The target was the stage 0 sporulation protein A homolog from Eubacteriales.

Target sequence: MALIIITDDEPMNLRMTEFLLCKNGYDNIIKARSGEECLSFAPEADLILMDVMMPSMDGLQTFHRLRETGLDTPVVFLTSSEDEETLTEIEATGSDMVSKPFSPEELIASVRKALGEE

Starting minibinder sequence: SKMLRMKIKSVKNTLTTLPTVIKILEEGFARGENSAKSKRDYRFFKVNLVYFKKKLKRLKAELAAQ

Co-folded model of the target and the binder:
Amino acid sequence: MALIIITDDEPMNLRMTEFLLCKNGYDNIIKARSGEECLSFAPEADLILMDVMMPSMDGLQTFHRLRETGLDTPVVFLTSSEDEETLTEIEATGSDMVSKPFSPEELIASVRKALGEE
Amino acid sequence: SKMLRMKIKSVKNTLTTLPTVIKILEEGFARGENSAKSKRDYRFFKVNLVYFKKKLKRLKAELAAQ
């Protein structure tokens, strides 16, 4: 059973994303409310869903810290309308992204792809 | 301020996703998927839709006040 971290500073977003994942058979989930919390759980995870816009340590900063520690855990960024610089930085990571509001099909397809299940 | 604008964007994002989750639950009810958990989730998301609409209005008023 794949262990998925969902990272978002807003608890309601965590509950909604968890709901969508559970509805599709992904029920081994850790909810992280910050980039720092995500990093503490990251060594155990098979996939990280990472909100981009977070206070203090945003999703891109969290990604770079993750890679600096030597972890190559797959990341899927959860984005909403971002400026061009942010979108360019996400693309430079080589990670997939899912636009908000979530299309359940798009989210699950990205999760399956990142886990090598497609 | 940047912090206030970021909070507004976060709340807007929550408000765009909540209706989707609620619709999924409603469609499930129509198919007979009416467990106690689904009913609790539905109530929870519906109540929070109202809460976040009020939160957005408050944050926008705060931003307009400088």

All structures and binding effects described here were computed, not measured, and would need to be confirmed by experiment.

The first trial made the substitution F44E in the binder's second helix, where Phe44 had rested against the target's Met12 and Arg15. Predicted affinity rose, and this variant became the reference, the design on which further substitutions were made and judged. Glu44 kept the contact with Met12 and formed a salt bridge with Arg15. A carboxylate is a natural partner for arginine, although the benefit could also have come from removing a bulky ring beside a charged group.

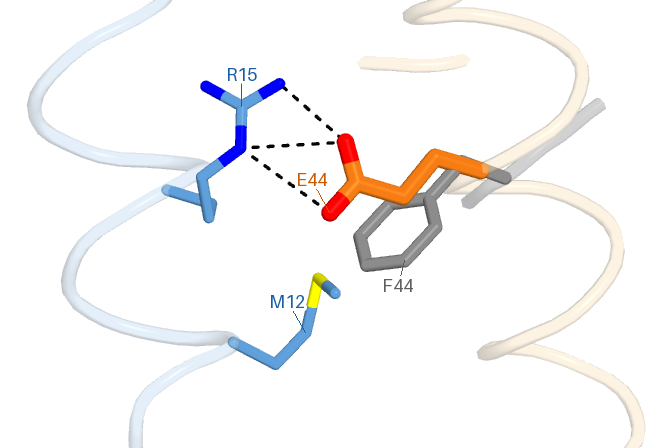
F44E beside target Met12 and Arg15, with the old side chain in gray, the new one in orange and the target's residues in blue. Dashes in these pictures mark polar contacts in a single prediction; the text goes by what most predictions agree on, which may be fewer bonds.

The second trial, F52Y, added a hydroxyl to a ring in the same helix that lay against target Glu10 and Met12. Computed binding was essentially unchanged, and Phe52 was kept. The tyrosine preserved both contacts and made a hydrogen bond to Glu10. Such a bond may only replace those that both groups would otherwise make with water.

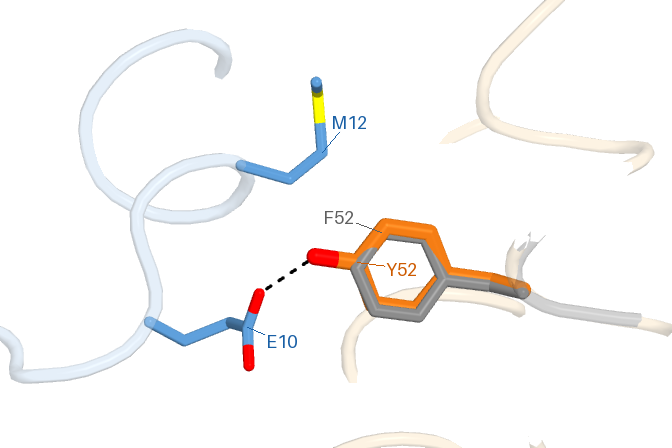
F52Y with target Glu10 and Met12.

In the third trial, D41E lengthened an acidic side chain of the second helix that formed a salt bridge with target Arg15. The substitution was predicted to be tolerated, without displacing the reference. Glu41 held the bridge and reached target Phe19, while binder Glu44 settled against Arg15. Either length of acid apparently served.

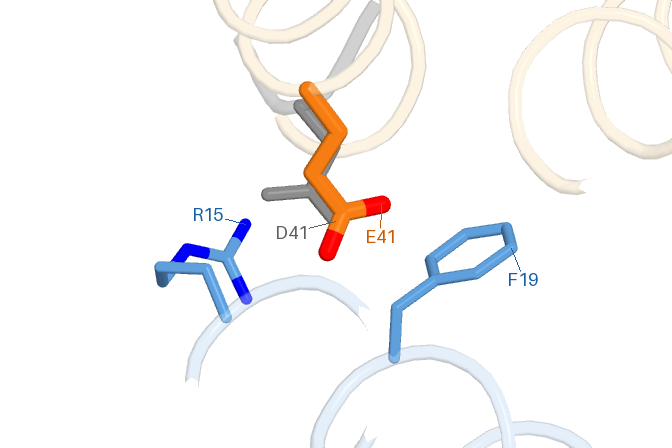
D41E with target Arg15 and Phe19.

The fourth trial combined L4I and N48G. Binder Leu4, in the first helix, had no lasting contact with the target, whereas Asn48, in the second, touched target Met12. Predicted affinity held level, and neither substitution was retained. Gly48 scarcely reached Met12, and binder Glu44 shifted its packing from Met12 to target Arg15. The asparagine's contact therefore seemed to contribute little.

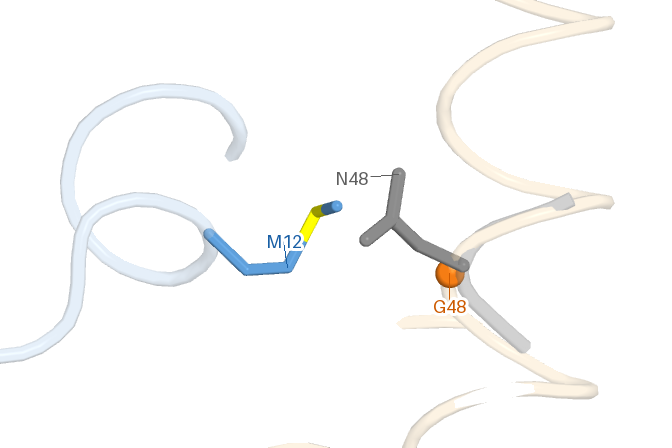
N48G beside target Met12.

L18F and F52M followed in the fifth trial. Binder Leu18 had lain against target Met12 and Met16 from the first helix, and binder Phe52 against Glu10 and Met12. There was neither a predicted gain nor a loss, so the reference stood. Phe18 covered both methionines, but Met52 only grazed Glu10. Binder Thr14 and Glu44 lost touch with Met12, and Thr14 now leaned on target Asn13. A larger hydrophobic residue seemed acceptable at position 18, though opposing effects of the two substitutions could not be excluded.

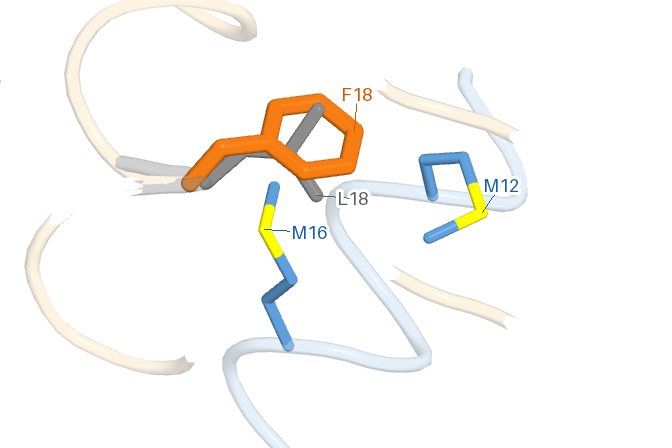
L18F with target Met12 and Met16.

The sixth trial tested L4I alone, at a position that made no persistent contact with the target. Computed binding stayed where it was, and leucine remained. Isoleucine also stayed clear of the target, which probably explained why one isomer did as well as the other.

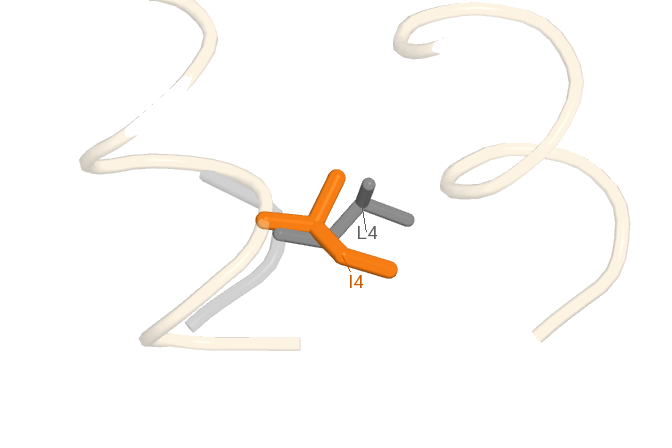
L4I, with no target residue near enough to be drawn.

The seventh trial, K7E, reversed the charge of another first-helix residue with no regular partner on the target. This was predicted to be tolerated and was not carried forward. Glu7 found no partner either, suggesting that the sign of the charge mattered little here.

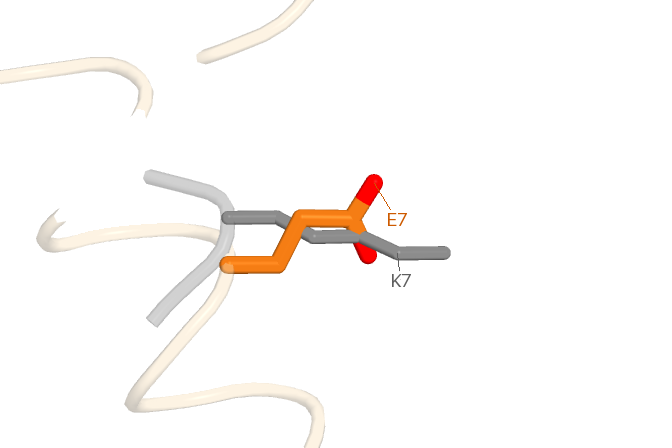
K7E, with no target residue within drawing range.

The eighth trial paired T17R with L18N in the first helix. Both original residues had touched target Met16, and the leucine also met Met12. Predicted affinity fell, and the pair was dropped. Arg17 lay along the target's Met16, Thr17 and Phe102, with hydrogen bonds to target Thr17 and the backbone of target Asn13. Asn18 kept only Met16, binder Thr14 lost Met12, and contacts shifted around target Ser80 and Lys100. The new polar bonds may have failed to repay the loss of hydrophobic cover over Met12, but the effects of the two substitutions were not separated.

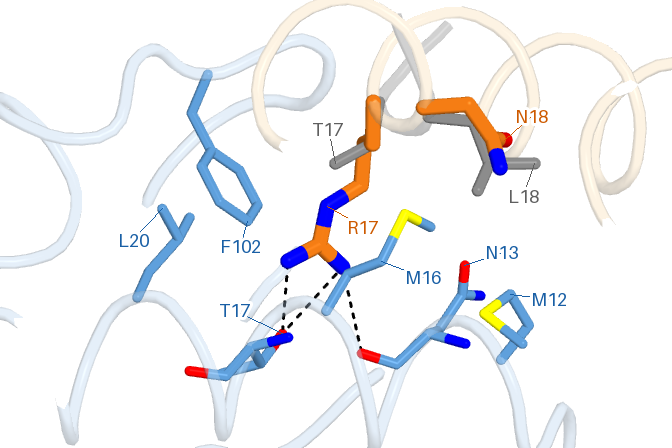
T17R and L18N among target Met12, Asn13, Met16, Thr17, Leu20 and Phe102.

The ninth trial, E44M, replaced the glutamate that touched target Met12 and paired with Arg15. Computed binding hardly moved, and Glu44 stayed. Methionine fitted against both target residues, while the salt bridges to Arg15 from binder positions 44 and 41 both disappeared. Charge pairing alone was thus an unlikely explanation for the earlier predicted gain, which may have owed more to replacing the rigid ring.

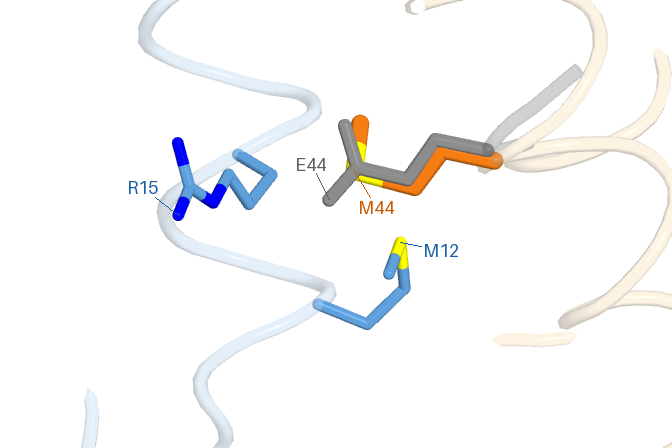
E44M with target Met12 and Arg15.

In the tenth trial, T14Y was joined by D41Q. Binder Thr14 had touched target Met12 and hydrogen-bonded to target Asn13, and binder Asp41 had paired with Arg15. The result was a predicted loss, leaving the reference in place. Tyr14 contacted target Glu10, Met12 and Asn13 and, like binder Ser10, made a hydrogen bond to Glu10. Gln41 lay against target Phe19 with no salt bridge. Binder Leu18 and Glu44 both lost Met12, and binder Phe52 lost Glu10. The large ring may have crowded its neighbors, although the missing charge could also have contributed.

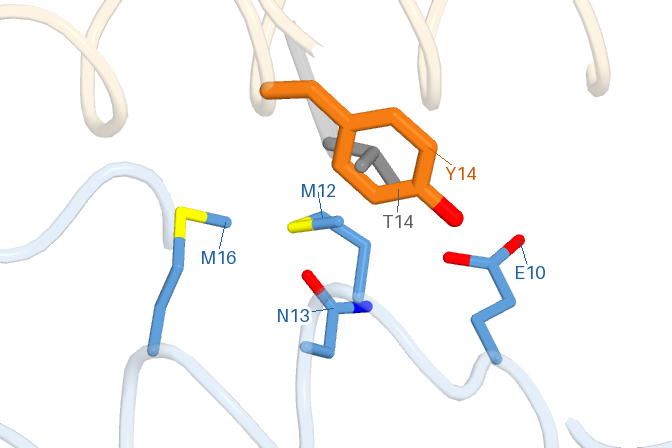
T14Y with target Glu10, Met12, Asn13 and Met16.

The eleventh trial, L18G, removed the side chain that spanned target Met12 and Met16. Computed binding went down, so leucine was retained. Gly18 made only a glancing contact with Met16, and a new contact between binder Asn13 and target Lys100 did not compensate. This single substitution pointed to a need for hydrophobic bulk over the two methionines, though glycine may also have loosened the helix.

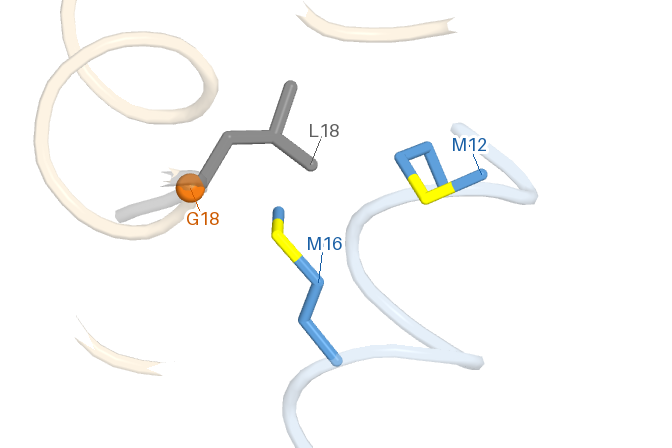
L18G with target Met12 and Met16.

The twelfth trial introduced I24L and F45H. Ile24, in the binder's first helix, had touched target Phe19, while Phe45, in the second, sat among target Met12, Arg15, Met16 and Phe19. Predicted affinity fell sharply, and the variant was discarded. It could not be placed reliably on the target, so no new contacts could be assigned. A smaller, polar imidazole in a largely hydrophobic cluster seemed a likelier cause than the conservative change at position 24, but neither was tested alone.

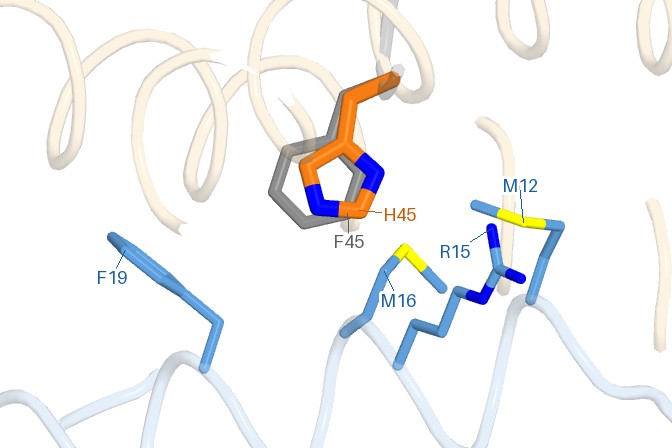
F45H with target Met12, Arg15, Met16 and Phe19.

The thirteenth trial made P19R and L25T, both in the first helix. Pro19 had no stable contact with the target, and Leu25 had rested on target Phe19. Together they were predicted to be advantageous, and both joined Glu44 in a new reference. Arg19 did not engage the target, and Thr25 only brushed Phe19. Elsewhere, binder Asp41 reached Phe19, binder Asn13 met target Lys100, and binder Thr14 lost Met12. Binder Lys9 moved its hydrogen bond from the backbone of target Ser81 to that of Ser80. These contacts did not clearly explain the result. Proline lacks the amide hydrogen used in helical bonding, so replacing it may have let the helix sit better, but its share was not isolated.

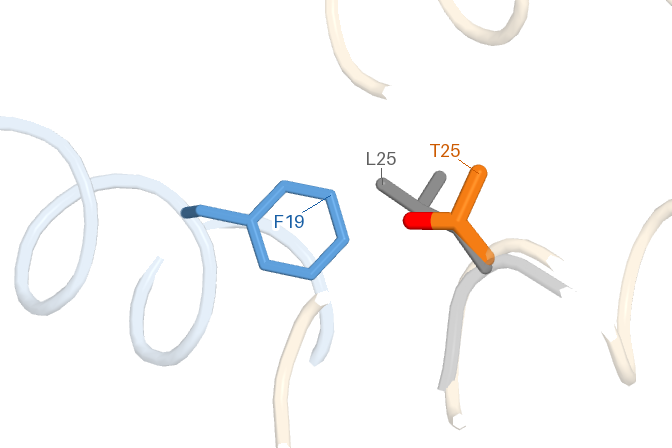
L25T beside target Phe19.

The fourteenth trial, E44L, exchanged the glutamate that now lay against target Met12 and Arg15 and formed a salt bridge with the latter. Predicted affinity was about the same, and the reference was kept. Leucine touched both residues, while binder Phe45 lost contact with Arg15. As with methionine, packing by a nonaromatic side chain appeared sufficient.

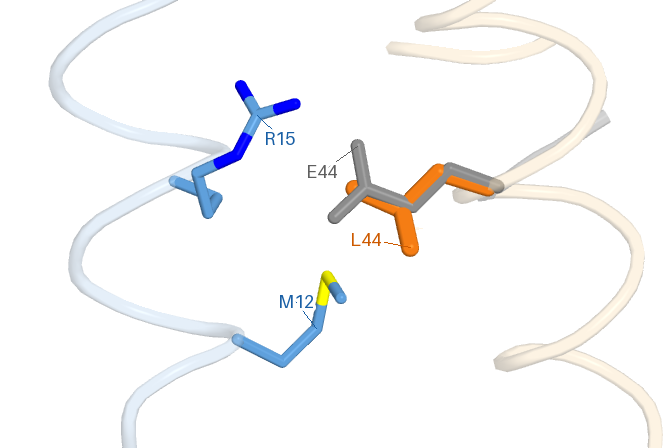
E44L with target Met12 and Arg15.

K9R and V21E made up the fifteenth trial. Binder Lys9 had hydrogen-bonded to the backbone of target Ser80, and Val21, farther along the first helix, had nestled against target Met16, Phe19 and Leu20. The pair was predicted to be severely damaging and was rejected. No dependable bound arrangement emerged. Burying a carboxylate among three hydrophobic side chains would be costly, which made V21E the more plausible cause, although a contribution from K9R remained possible.

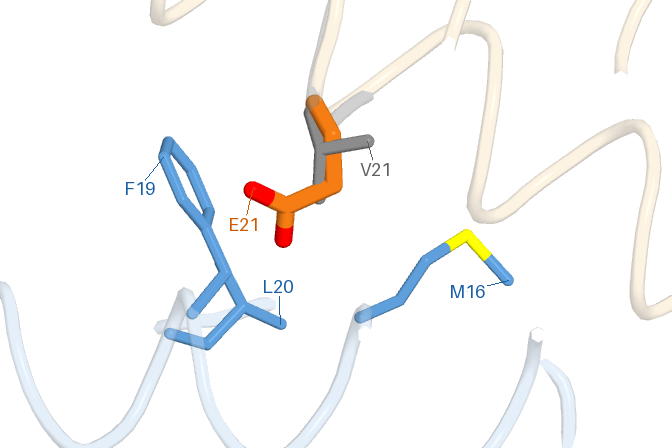
V21E, laid onto the earlier design's pose, with target Met16, Phe19 and Leu20.

The sixteenth trial, N13W, enlarged a first-helix residue whose only partner had been target Lys100. Computed binding went down, and the asparagine stayed. Tryptophan spread across the target's Asn13, Lys100, Pro101 and Phe102, so the contacts gave no obvious reason for the decline. Its ring may have shielded polar groups from water or strained the fit nearby.

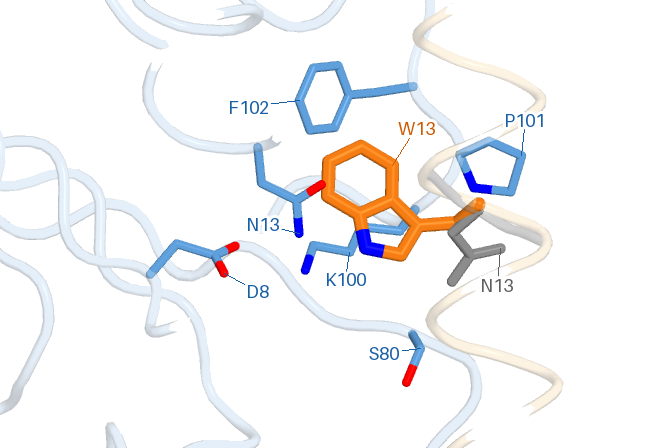
N13W with target Asp8, Asn13, Ser80, Lys100, Pro101 and Phe102.

The seventeenth trial shortened two side chains through T14A and L18V. The threonine had hydrogen-bonded to target Asn13, and the leucine had covered target Met12 and Met16. A predicted loss followed, and neither substitution was adopted. Ala14 gave up the hydrogen bond and only skimmed the target, while Val18 reached Met16 alone. Binder Glu44 and Phe45 also lost Met12, although binder Tyr51 gained it. As with asparagine and glycine at position 18, failure to span both methionines was a plausible cause, here confounded by the missing hydrogen bond.

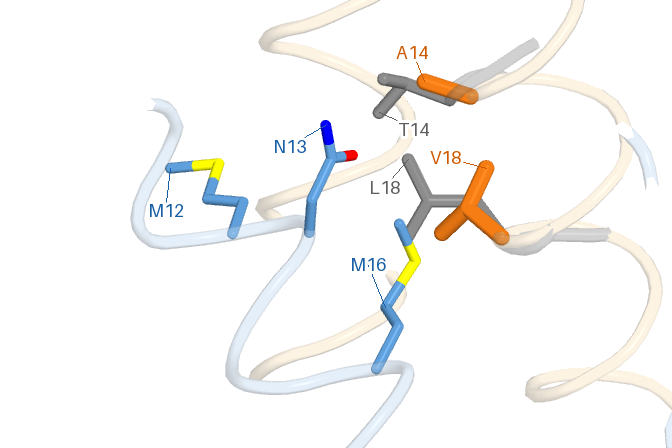
L18V and T14A with target Met12, Asn13 and Met16.

In the eighteenth trial, M6F altered a residue early in the first helix that touched Met53 in a target loop. It was predicted to be tolerated, and the reference did not change. Phe6 maintained that contact, while binder Phe45 lost its contact with target Arg15. This site seemed to accept a flexible or an aromatic hydrophobic group equally well.

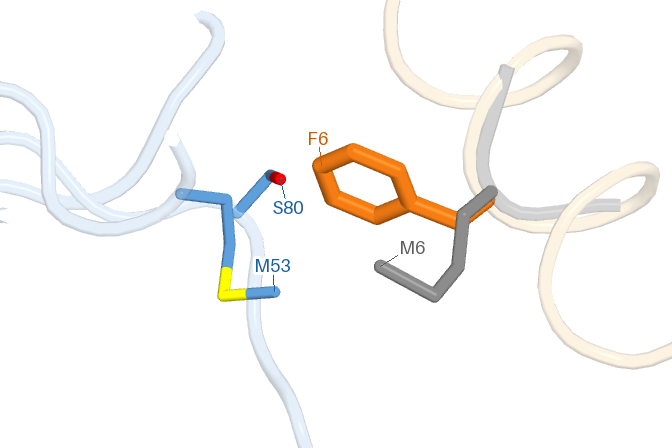
M6F with target Met53 and Ser80.

The nineteenth trial combined N13H with K54A. Binder Asn13 had touched target Lys100, whereas Lys54, in the second helix, had no consistent target contact. Predicted affinity remained level, and the pair was not kept. His13 reached target Ser80 and Pro101 as well as Lys100, and Ala54 stayed out of the interface. As with tryptophan, wider contact from position 13 brought no evident benefit, though the smaller ring was perhaps easier to accommodate.

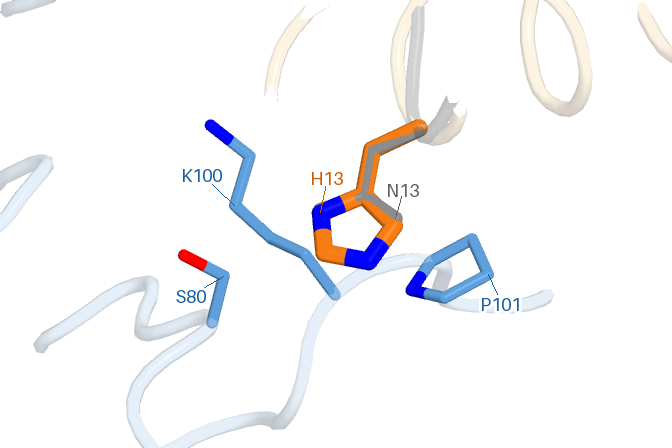
N13H with target Ser80, Lys100 and Pro101.

The best design overall was the reference from the thirteenth trial, carrying F44E, P19R and L25T. Its computed binding was far above that of the starting design, and its interface was predicted with confidence.

Final sequence: SKMLRMKIKSVKNTLTTLRTVIKITEEGFARGENSAKSKRDYREFKVNLVYFKKKLKRLKAELAAQ

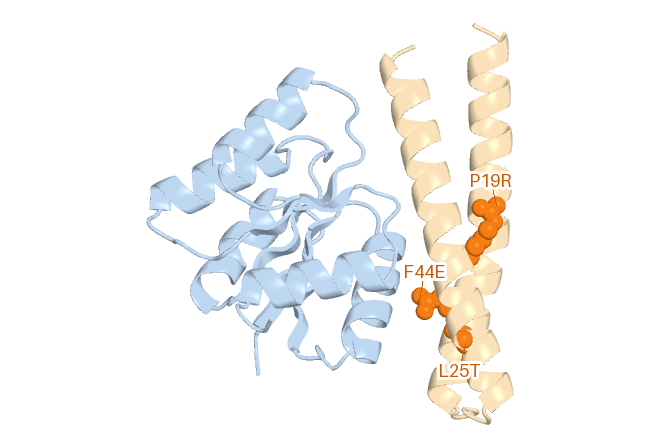
The whole final complex, with the target in pale blue, the binder in pale orange and the side chains that differ from the start as orange spheres.

Taken together, the predictions favored a binder that covered the target's Met12, Met16, Phe19 and Leu20 with hydrophobic side chains at positions 18, 21 and 45. Position 18 did best with leucine or phenylalanine, large enough to reach both methionines. The case for Val21 and Phe45 rested on paired substitutions, as did that for the small threonines at binder positions 14 and 17. Beside target Arg15, the predictions accepted either acid at position 41 and preferred glutamate to phenylalanine at position 44, where methionine and leucine did about as well as glutamate. They also favored Arg19 with Thr25, possibly because the first helix was freed of its proline. The changes to avoid were polar, charged or undersized residues over the hydrophobic patch, tryptophan at binder position 13, and possibly tyrosine at position 14. Extra contacts around the rim did not by themselves raise predicted affinity.